A helical protein surface that mixes oily side chains with charged ones poses a chemical problem: a binder must cover the nonpolar groups without leaving the charges cut off from water and unpaired. The target here, the UPF0122 protein GX025_08570 from Bacillota, presents such a surface to a 90-residue minibinder. All structures and binding effects below are predicted by computation, with nothing measured in the laboratory.

Target sequence: MDDKTLHMTMLLDFYGELLTEKQRNFFEMYYNEDLSLAEMAELMGISRQGARDLIVRAEATLRETEEKIGLVKRYREQKAAINSMNEKLAELSRITEGRAKELALSIKDELLTMEN

Starting binder: SGHLEEIKAALEEIVRKGEALVAMGKLSPKDLTVAEISIILTKALIAGVQKAIERGEDGPSDENKARIARYYRIVYFLNLFVAVLEEAVQ

Predicted structure:
Amino acid sequence: MDDKTLHMTMLLDFYGELLTEKQRNFFEMYYNEDLSLAEMAELMGISRQGARDLIVRAEATLRETEEKIGLVKRYREQKAAINSMNEKLAELSRITEGRAKELALSIKDELLTMEN
Amino acid sequence: SGHLEEIKAALEEIVRKGEALVAMGKLSPKDLTVAEISIILTKALIAGVQKAIERGEDGPSDENKARIARYYRIVYFLNLFVAVLEEAVQ
């Protein structure tokens, strides 16, 4: 999955309820199911331009919302911070033993729970 | 079970807090825009969760678990936004 597709999937995850059902379906077909505009147009009984217009409108809604409230940005920042802490705890667990090692591994487990 | 009902209740509380903050009239223009968009999103989420409740979509399937996890994630970040706005009007 390329970076653009991953980003669009996150936008849909946070903001998908702002889309009409038709916009959401088209967005998912295009980005998650890798359907071409021709395939989507055929499936939905509309023109290729109509399918493109629905995707463009959906993308605009999602992008403009993210520009204003930044939920995807905050999620990515939190994930990056947790990953950084996990890397440091993994190093700590490798250079310690006994109770210190157990504590480092316990904190890593707690961080995993926070991601869910 | 009961996760979807729990999520709906949390989203309703977020709307109540957000609307109260807007009504106070103390938010900056930027924070007001954030609050209003967040309220619109949260109301859309409530409608979506209500549909999922009506369809019985809180069973043990992987698809339902992923959907529930998504809702909890969004609730978490929306609660952070409300807390930031509450601090801004202190």

The binder meets the site with its second and third helices. The target offers nonpolar surface at F14, Y15, L18, I69, L71 and Y75, alongside acidic D13 and E17, basic K68 and R74, and polar Q78. Mutations are always in the binder. Each variant is made from and compared with the best design so far, called the reference, which is initially the starting binder.

The first variant is L41I+A44E, in helix 2, where L41 rests against target Y15 and L18, and A44 against target E17. It is far less likely to bind, by the model, and no reliable complex emerges. Isoleucine's branch near the backbone may fit poorly, or the new glutamate may repel E17; the pair does not separate these effects.

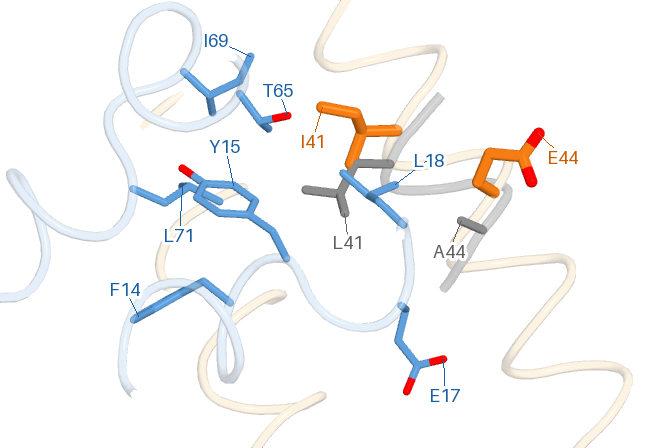
L41I+A44E near target Y15, E17 and L18, with old side chains in gray, new ones in orange and target residues in blue. Each close-up shows one of several predicted models, with close polar atoms joined by dashes; a bond that most other predictions lack is treated as absent in the text.

R70N+Y71S alters helix 3. R70 lies against target D13, hydrogen-bonds to its backbone and forms a salt bridge with target E17, which binder Y71 only grazes. The pair is expected to reduce affinity sharply. The binder cannot be placed with confidence, perhaps because short, neutral side chains cannot replace arginine's reach and charge or tyrosine's bulk.

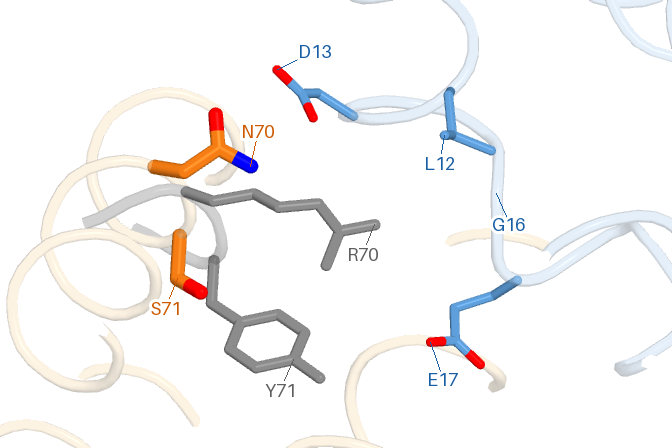
R70N+Y71S beside target D13 and E17.

L41A+F77Y changes the leucine on target Y15 and L18 together with a helix 3 phenylalanine nestled among target F14, R74, Y75 and Q78. The result is far inferior by the score, with no dependable binding geometry. Alanine removes nonpolar bulk and tyrosine adds a hydroxyl, and this variant alone cannot say which matters.

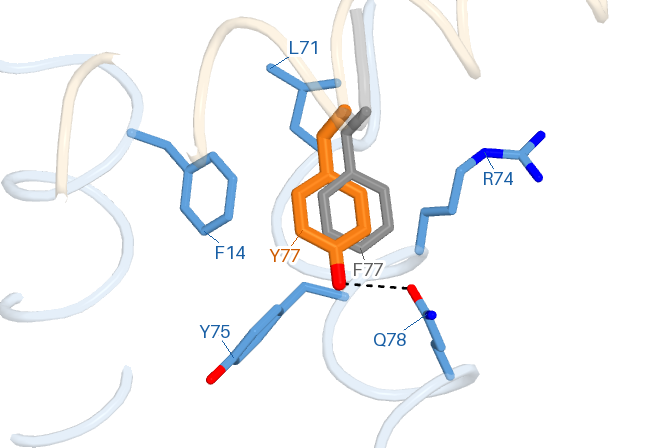
F77Y among target F14, R74, Y75 and Q78.

L41T changes only the leucine that touches target Y15 and L18. Predicted binding becomes much weaker, and the model settles on no clear complex. Threonine is shorter, more polar and less suited to a helix, so this patch probably needs leucine's nonpolar reach.

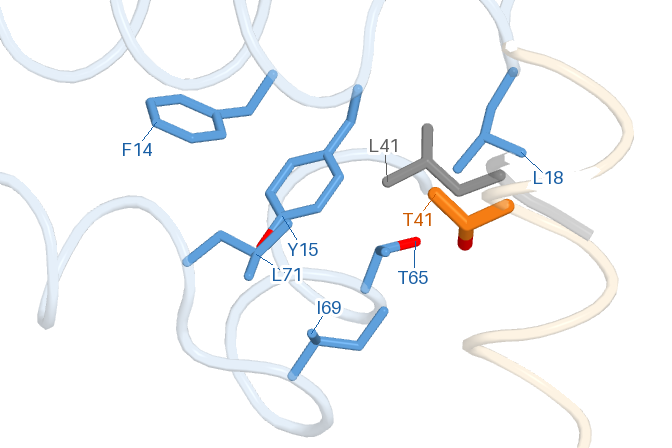
L41T facing target Y15, L18 and I69.

In L78K+F81V, both on helix 3, the original L78 brushes target L71 while F81 covers target I69, L71 and R74. Binding is much less likely, by the model, and the arrangement of the chains is uncertain. A charge beside nonpolar surface and the loss of a broad ring are both plausible costs.

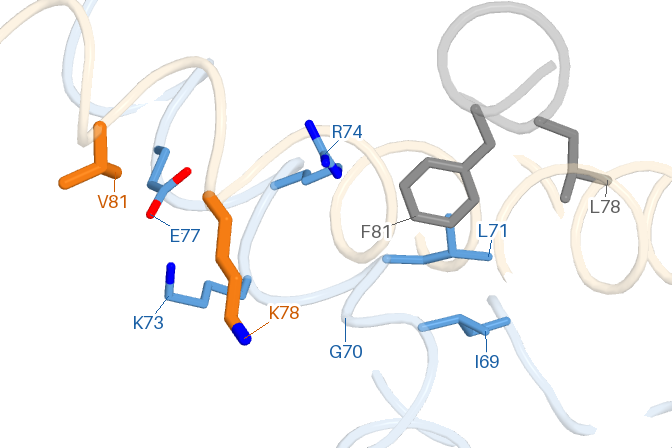
L78K+F81V laid onto the reference pose, near target I69, L71 and R74.

A44K+L45Y replaces two helix 2 residues that both lean on target E17. Predicted affinity is about unchanged, so the reference stays. K44 touches target E17 and L18, while Y45 lies against E17 and hydrogen-bonds to the backbone of target D13 and F14. Elsewhere, binder V34 gains target K68 and binder F81 loses target L71. New hydrogen bonds need not bring a net gain, since they often replace bonds to water.

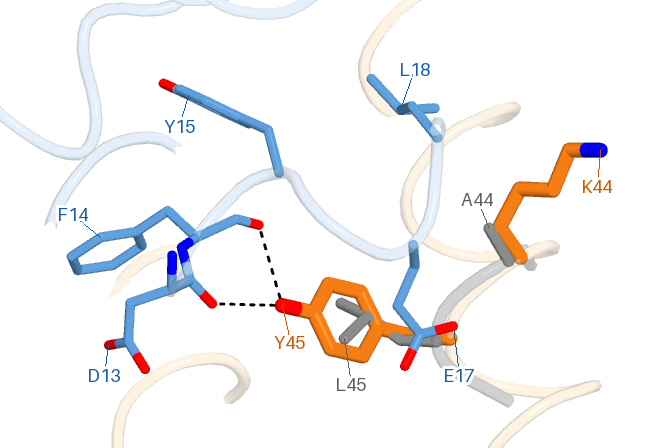
A44K+L45Y with target D13, F14, E17 and L18.

Y76I replaces a helix 3 tyrosine that hydrogen-bonds to target Q78. The modelled interaction gets weaker. Isoleucine finds no lasting contact, and binder R73 loses its salt bridge to target D13, although binder Y71 gains a hydrogen bond to target E17. The missing link to Q78 is the simplest explanation.

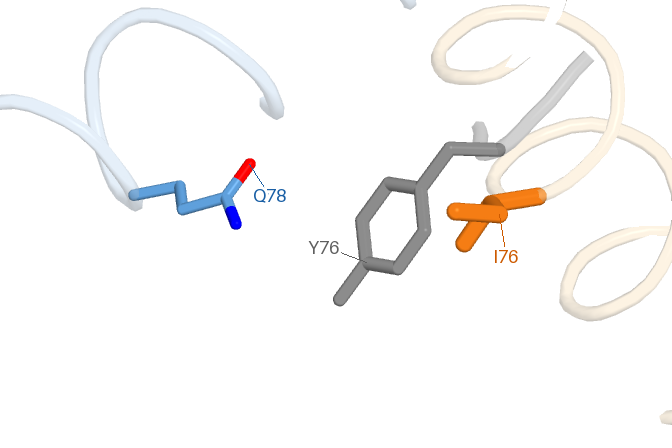
Y76I beside target Q78.

S38V+F81M involves a helix 2 serine that skims target I69 and the ring that covers target I69, L71 and R74. This variant is inferior by the score. The binder adopts a different pose, with M81 on target A100, L103 and A104 and V38 making no stable contact. The ring may help hold the original placement, but its role is not isolated.

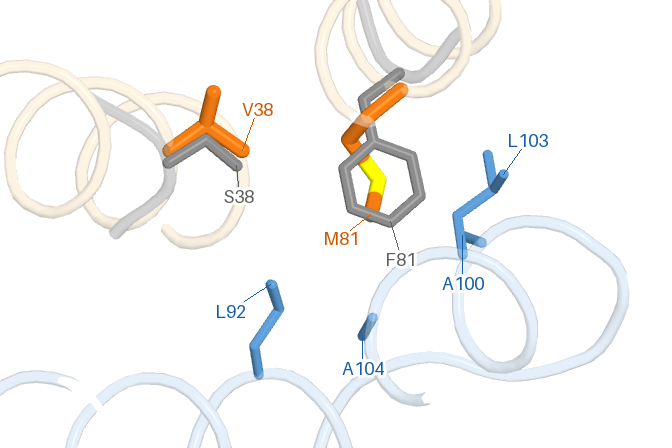
S38V+F81M with the old binder laid onto the new pose, near target A100, L103 and A104.

I37A shortens a helix 2 side chain that presses on target K68 and I69. It is expected to enhance affinity greatly, and the variant becomes the reference. A37 still touches both residues. Binder Y71 now hydrogen-bonds to target E17 and binder L78 settles against target L71, while V34 loses target I69 and F81 loses target L71. Isoleucine may have been too bulky here, with alanine letting the helices seat better.

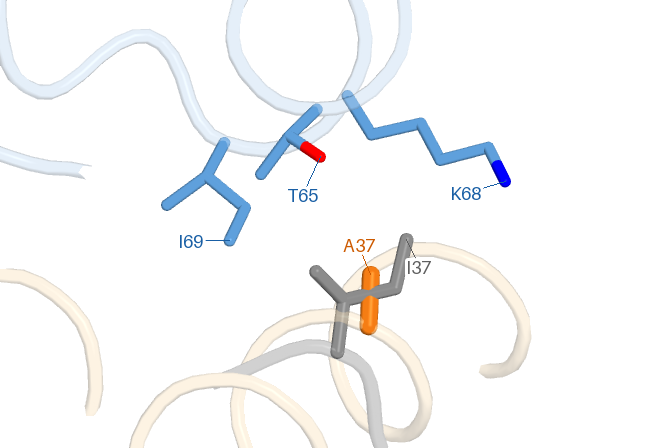
I37A against target T65, K68 and I69.

With A37 carried forward, Y71F removes the hydroxyl that bonds to target E17. The variant is level with the reference by the score and is not kept. F71 makes only glancing contact with E17, suggesting that this hydrogen bond contributes little.

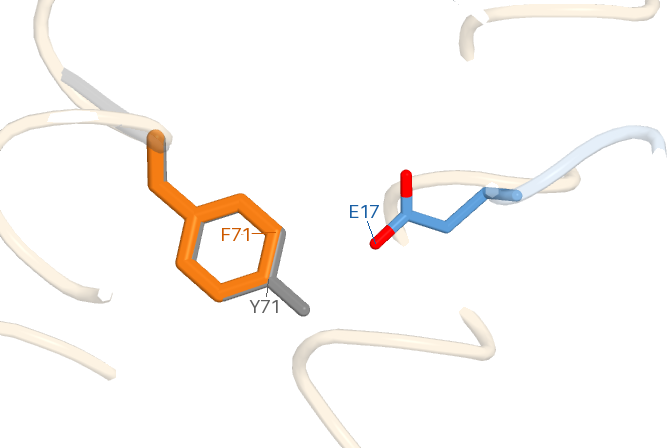
Y71F next to target E17.

R73H+F77R changes two helix 3 residues that share target F14 and Y75. R73 also pairs with target D13, and F77 reaches target R74 and Q78. A large loss of affinity is predicted, and no trustworthy pose remains. Histidine may fail to keep the salt bridge, while arginine at 77 would bring charge onto an aromatic patch near target R74.

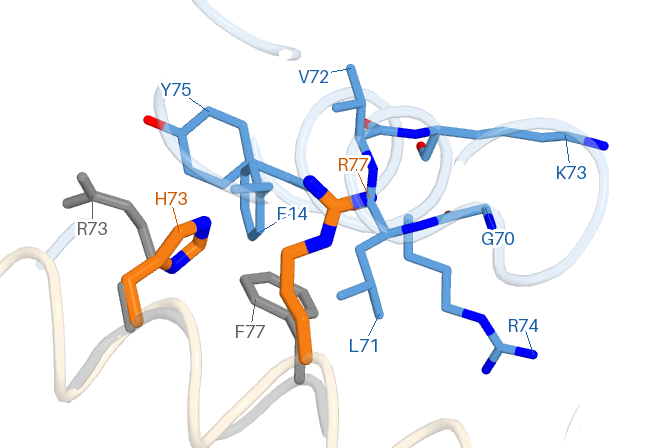
R73H+F77R laid onto the reference pose, near target F14, R74 and Y75.

L45G strips away a side chain that lies against target E17. The model rates binding far less likely and gives no convincing complex. Glycine offers no side chain for packing and tends to loosen helices, and either could be responsible.

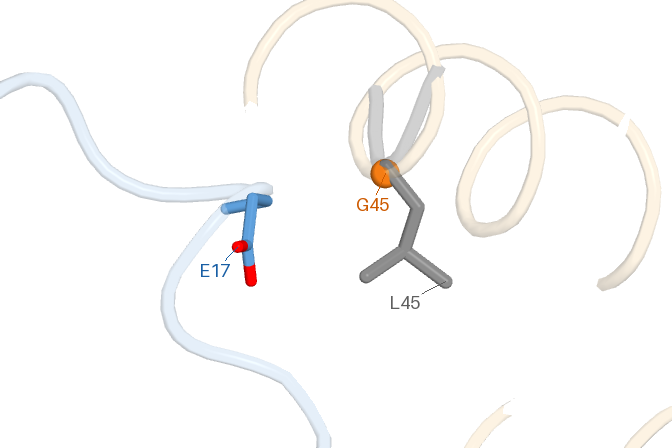
L45G laid onto the reference pose, beside target E17.

L45D puts an acid in place of that same leucine on target E17. The outcome is far inferior by the score, again without a reliable pose. Repulsion from E17 is plausible, as is aspartate's low helix propensity. Since tyrosine is tolerated alongside A44K, the position seems to suit a large, uncharged side chain.

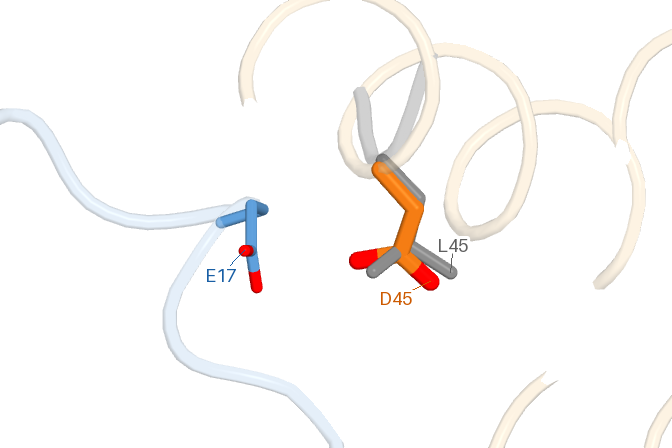
L45D laid onto the reference pose, with target E17.

A37P+R70K changes the alanine on target K68 and I69, plus the arginine that now pairs with both target D13 and E17 while lying near the like charge of target R24. The modelled interaction holds about steady, and the reference is retained. P37 keeps alanine's contacts, consistent with a preference for compact residues, although proline usually strains a helix. K70 only rests against D13, and binder R73 also loses its bridge to that residue. The contacts do not explain why these losses cost so little.

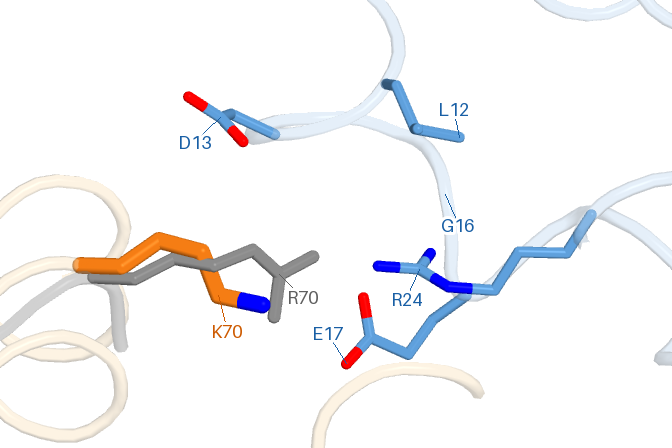
R70K near target D13, E17 and R24.

L78Y enlarges the leucine seated against target L71. It is expected to reduce affinity substantially. Y78 still touches L71, but binder R73 comes off target F14 and binder Y71 loses its bond to target E17. The larger ring may push helix 3 out of its preferred position.

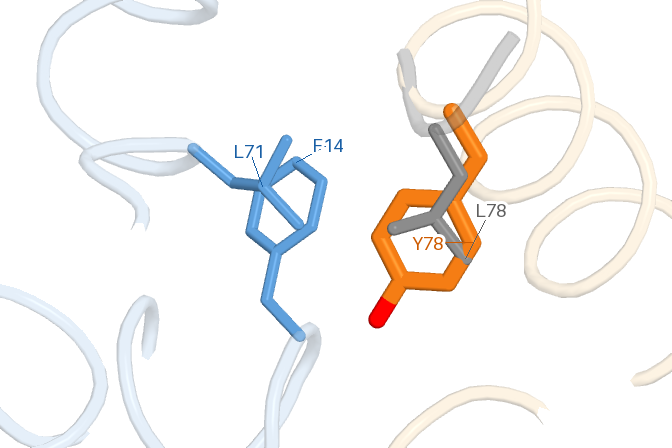
L78Y with target F14 and L71.

V34T+V84D makes two valines polar: V34 in helix 2 contacts target K68, and V84 in helix 3 just reaches target R74. The modelled interaction gets stronger, and both mutations join I37A in the reference. T34 stays on K68, D84 forms a salt bridge with R74, and binder L80 now lies against that arginine too. The charge pair is a likely contributor, though neither mutation is tested alone.

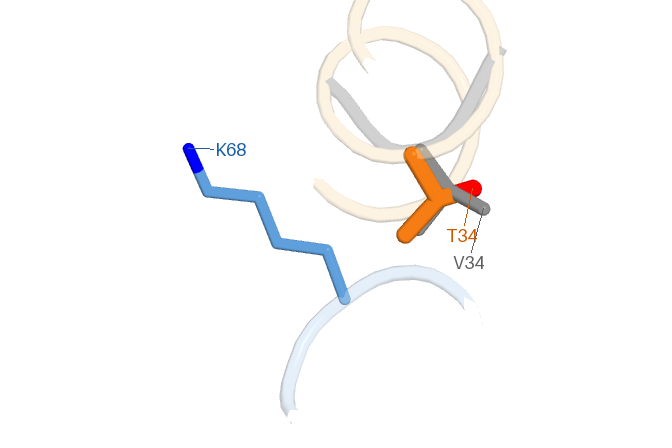
V34T beside target K68.

I74V trims a helix 3 residue that sits on target F14. No real change in affinity is predicted, and isoleucine stays. Valine still reaches F14, which apparently suffices, even though binder L41 loses target I69 and binder R70 loses its salt bridge with target D13.

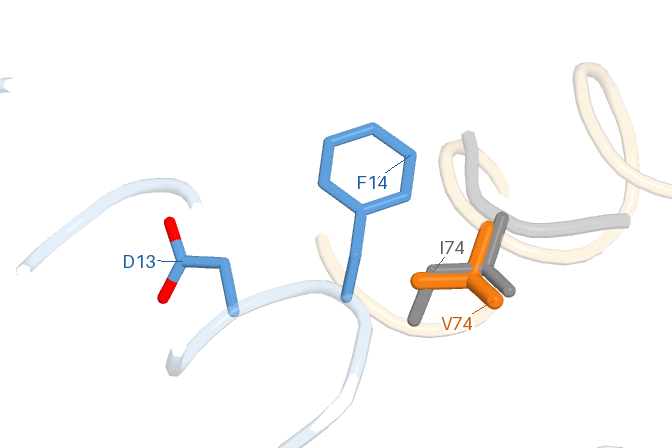
I74V near target D13 and F14.

L41K+L80M replaces one leucine that now spans target Y15, L18 and I69 and another that rests on target R74. The variant is much less likely to bind, by the model. K41 keeps L18 and I69 but loses Y15, and M80 scarcely meets R74. Binder S38 gains target I69, while binder Y71 loses its bond to target E17. Charge in a nonpolar patch is the likelier cause, in keeping with L41T, but L80M may contribute.

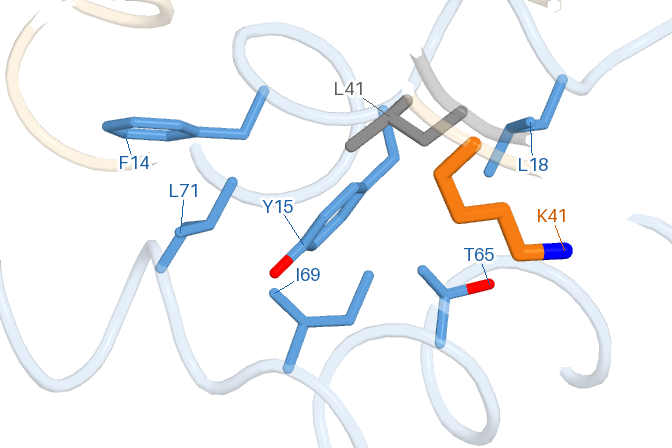
L41K among target Y15, L18 and I69.

F77Y, now alone, adds a hydroxyl to the ring amid target F14, R74, Y75 and Q78. The variant is comparable by the score, leaving the reference in place. Y77 keeps those contacts and adds a hydrogen bond to Q78. This tolerance points to L41A as the probable liability in L41A+F77Y, although the background differs.

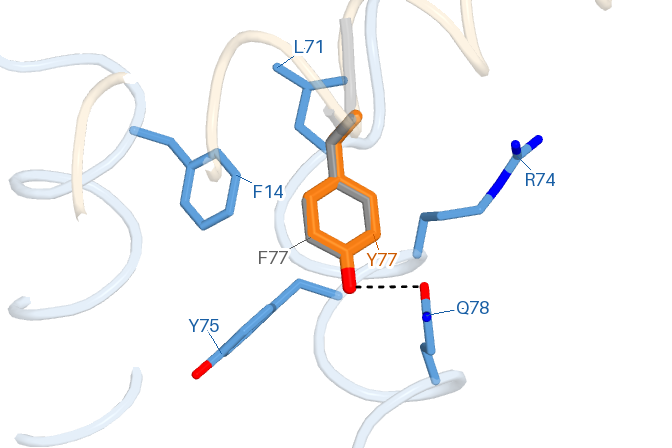
F77Y with target F14, R74, Y75 and Q78.

The best design overall is V34T+I37A+V84D, which is far superior to the start by the score and has a confidently predicted interface.

Final sequence: SGHLEEIKAALEEIVRKGEALVAMGKLSPKDLTTAEASIILTKALIAGVQKAIERGEDGPSDENKARIARYYRIVYFLNLFVADLEEAVQ

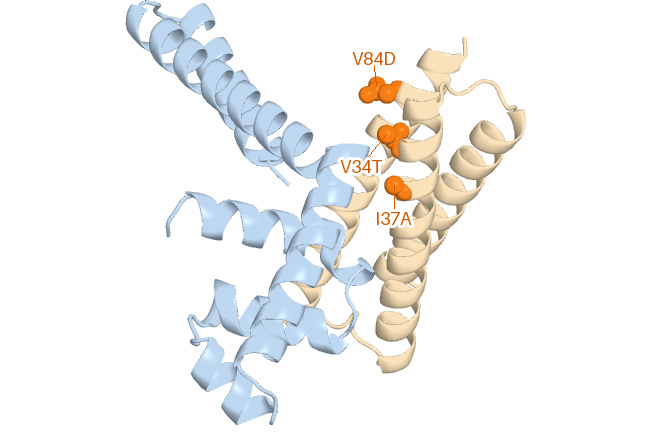
The whole final complex, with the target in pale blue, the binder in pale orange and side chains that differ from the start as orange spheres.

Against this target, the predictions favor a closely fitted nonpolar center. On binder helix 2, that means a compact residue at 37 against target K68 and I69, leucine at 41 over target Y15, L18 and I69, and a large uncharged residue at 45 beside target E17. On helix 3, it means isoleucine or valine at 74 and phenylalanine or tyrosine at 77 around target F14, with leucine at 78 on target L71. Phenylalanine at 81 also seems worth keeping, though it is only changed in pairs.

Around that center, the predictions favor polar partners: long basic side chains at 70 and 73 toward the target's D13 and E17 patch, tyrosine at 76 for target Q78, and aspartate at 84 for target R74, accompanied by threonine at 34. Of these, only position 76 is tested by itself. Extra hydrogen bonds from 45, 71 or 77 bring no evident predicted gain. The changes to avoid are isoleucine's bulk at 37, tyrosine's at 78, a shorter or polar residue at 41, glycine or aspartate at 45, and probably any charge placed in the nonpolar center.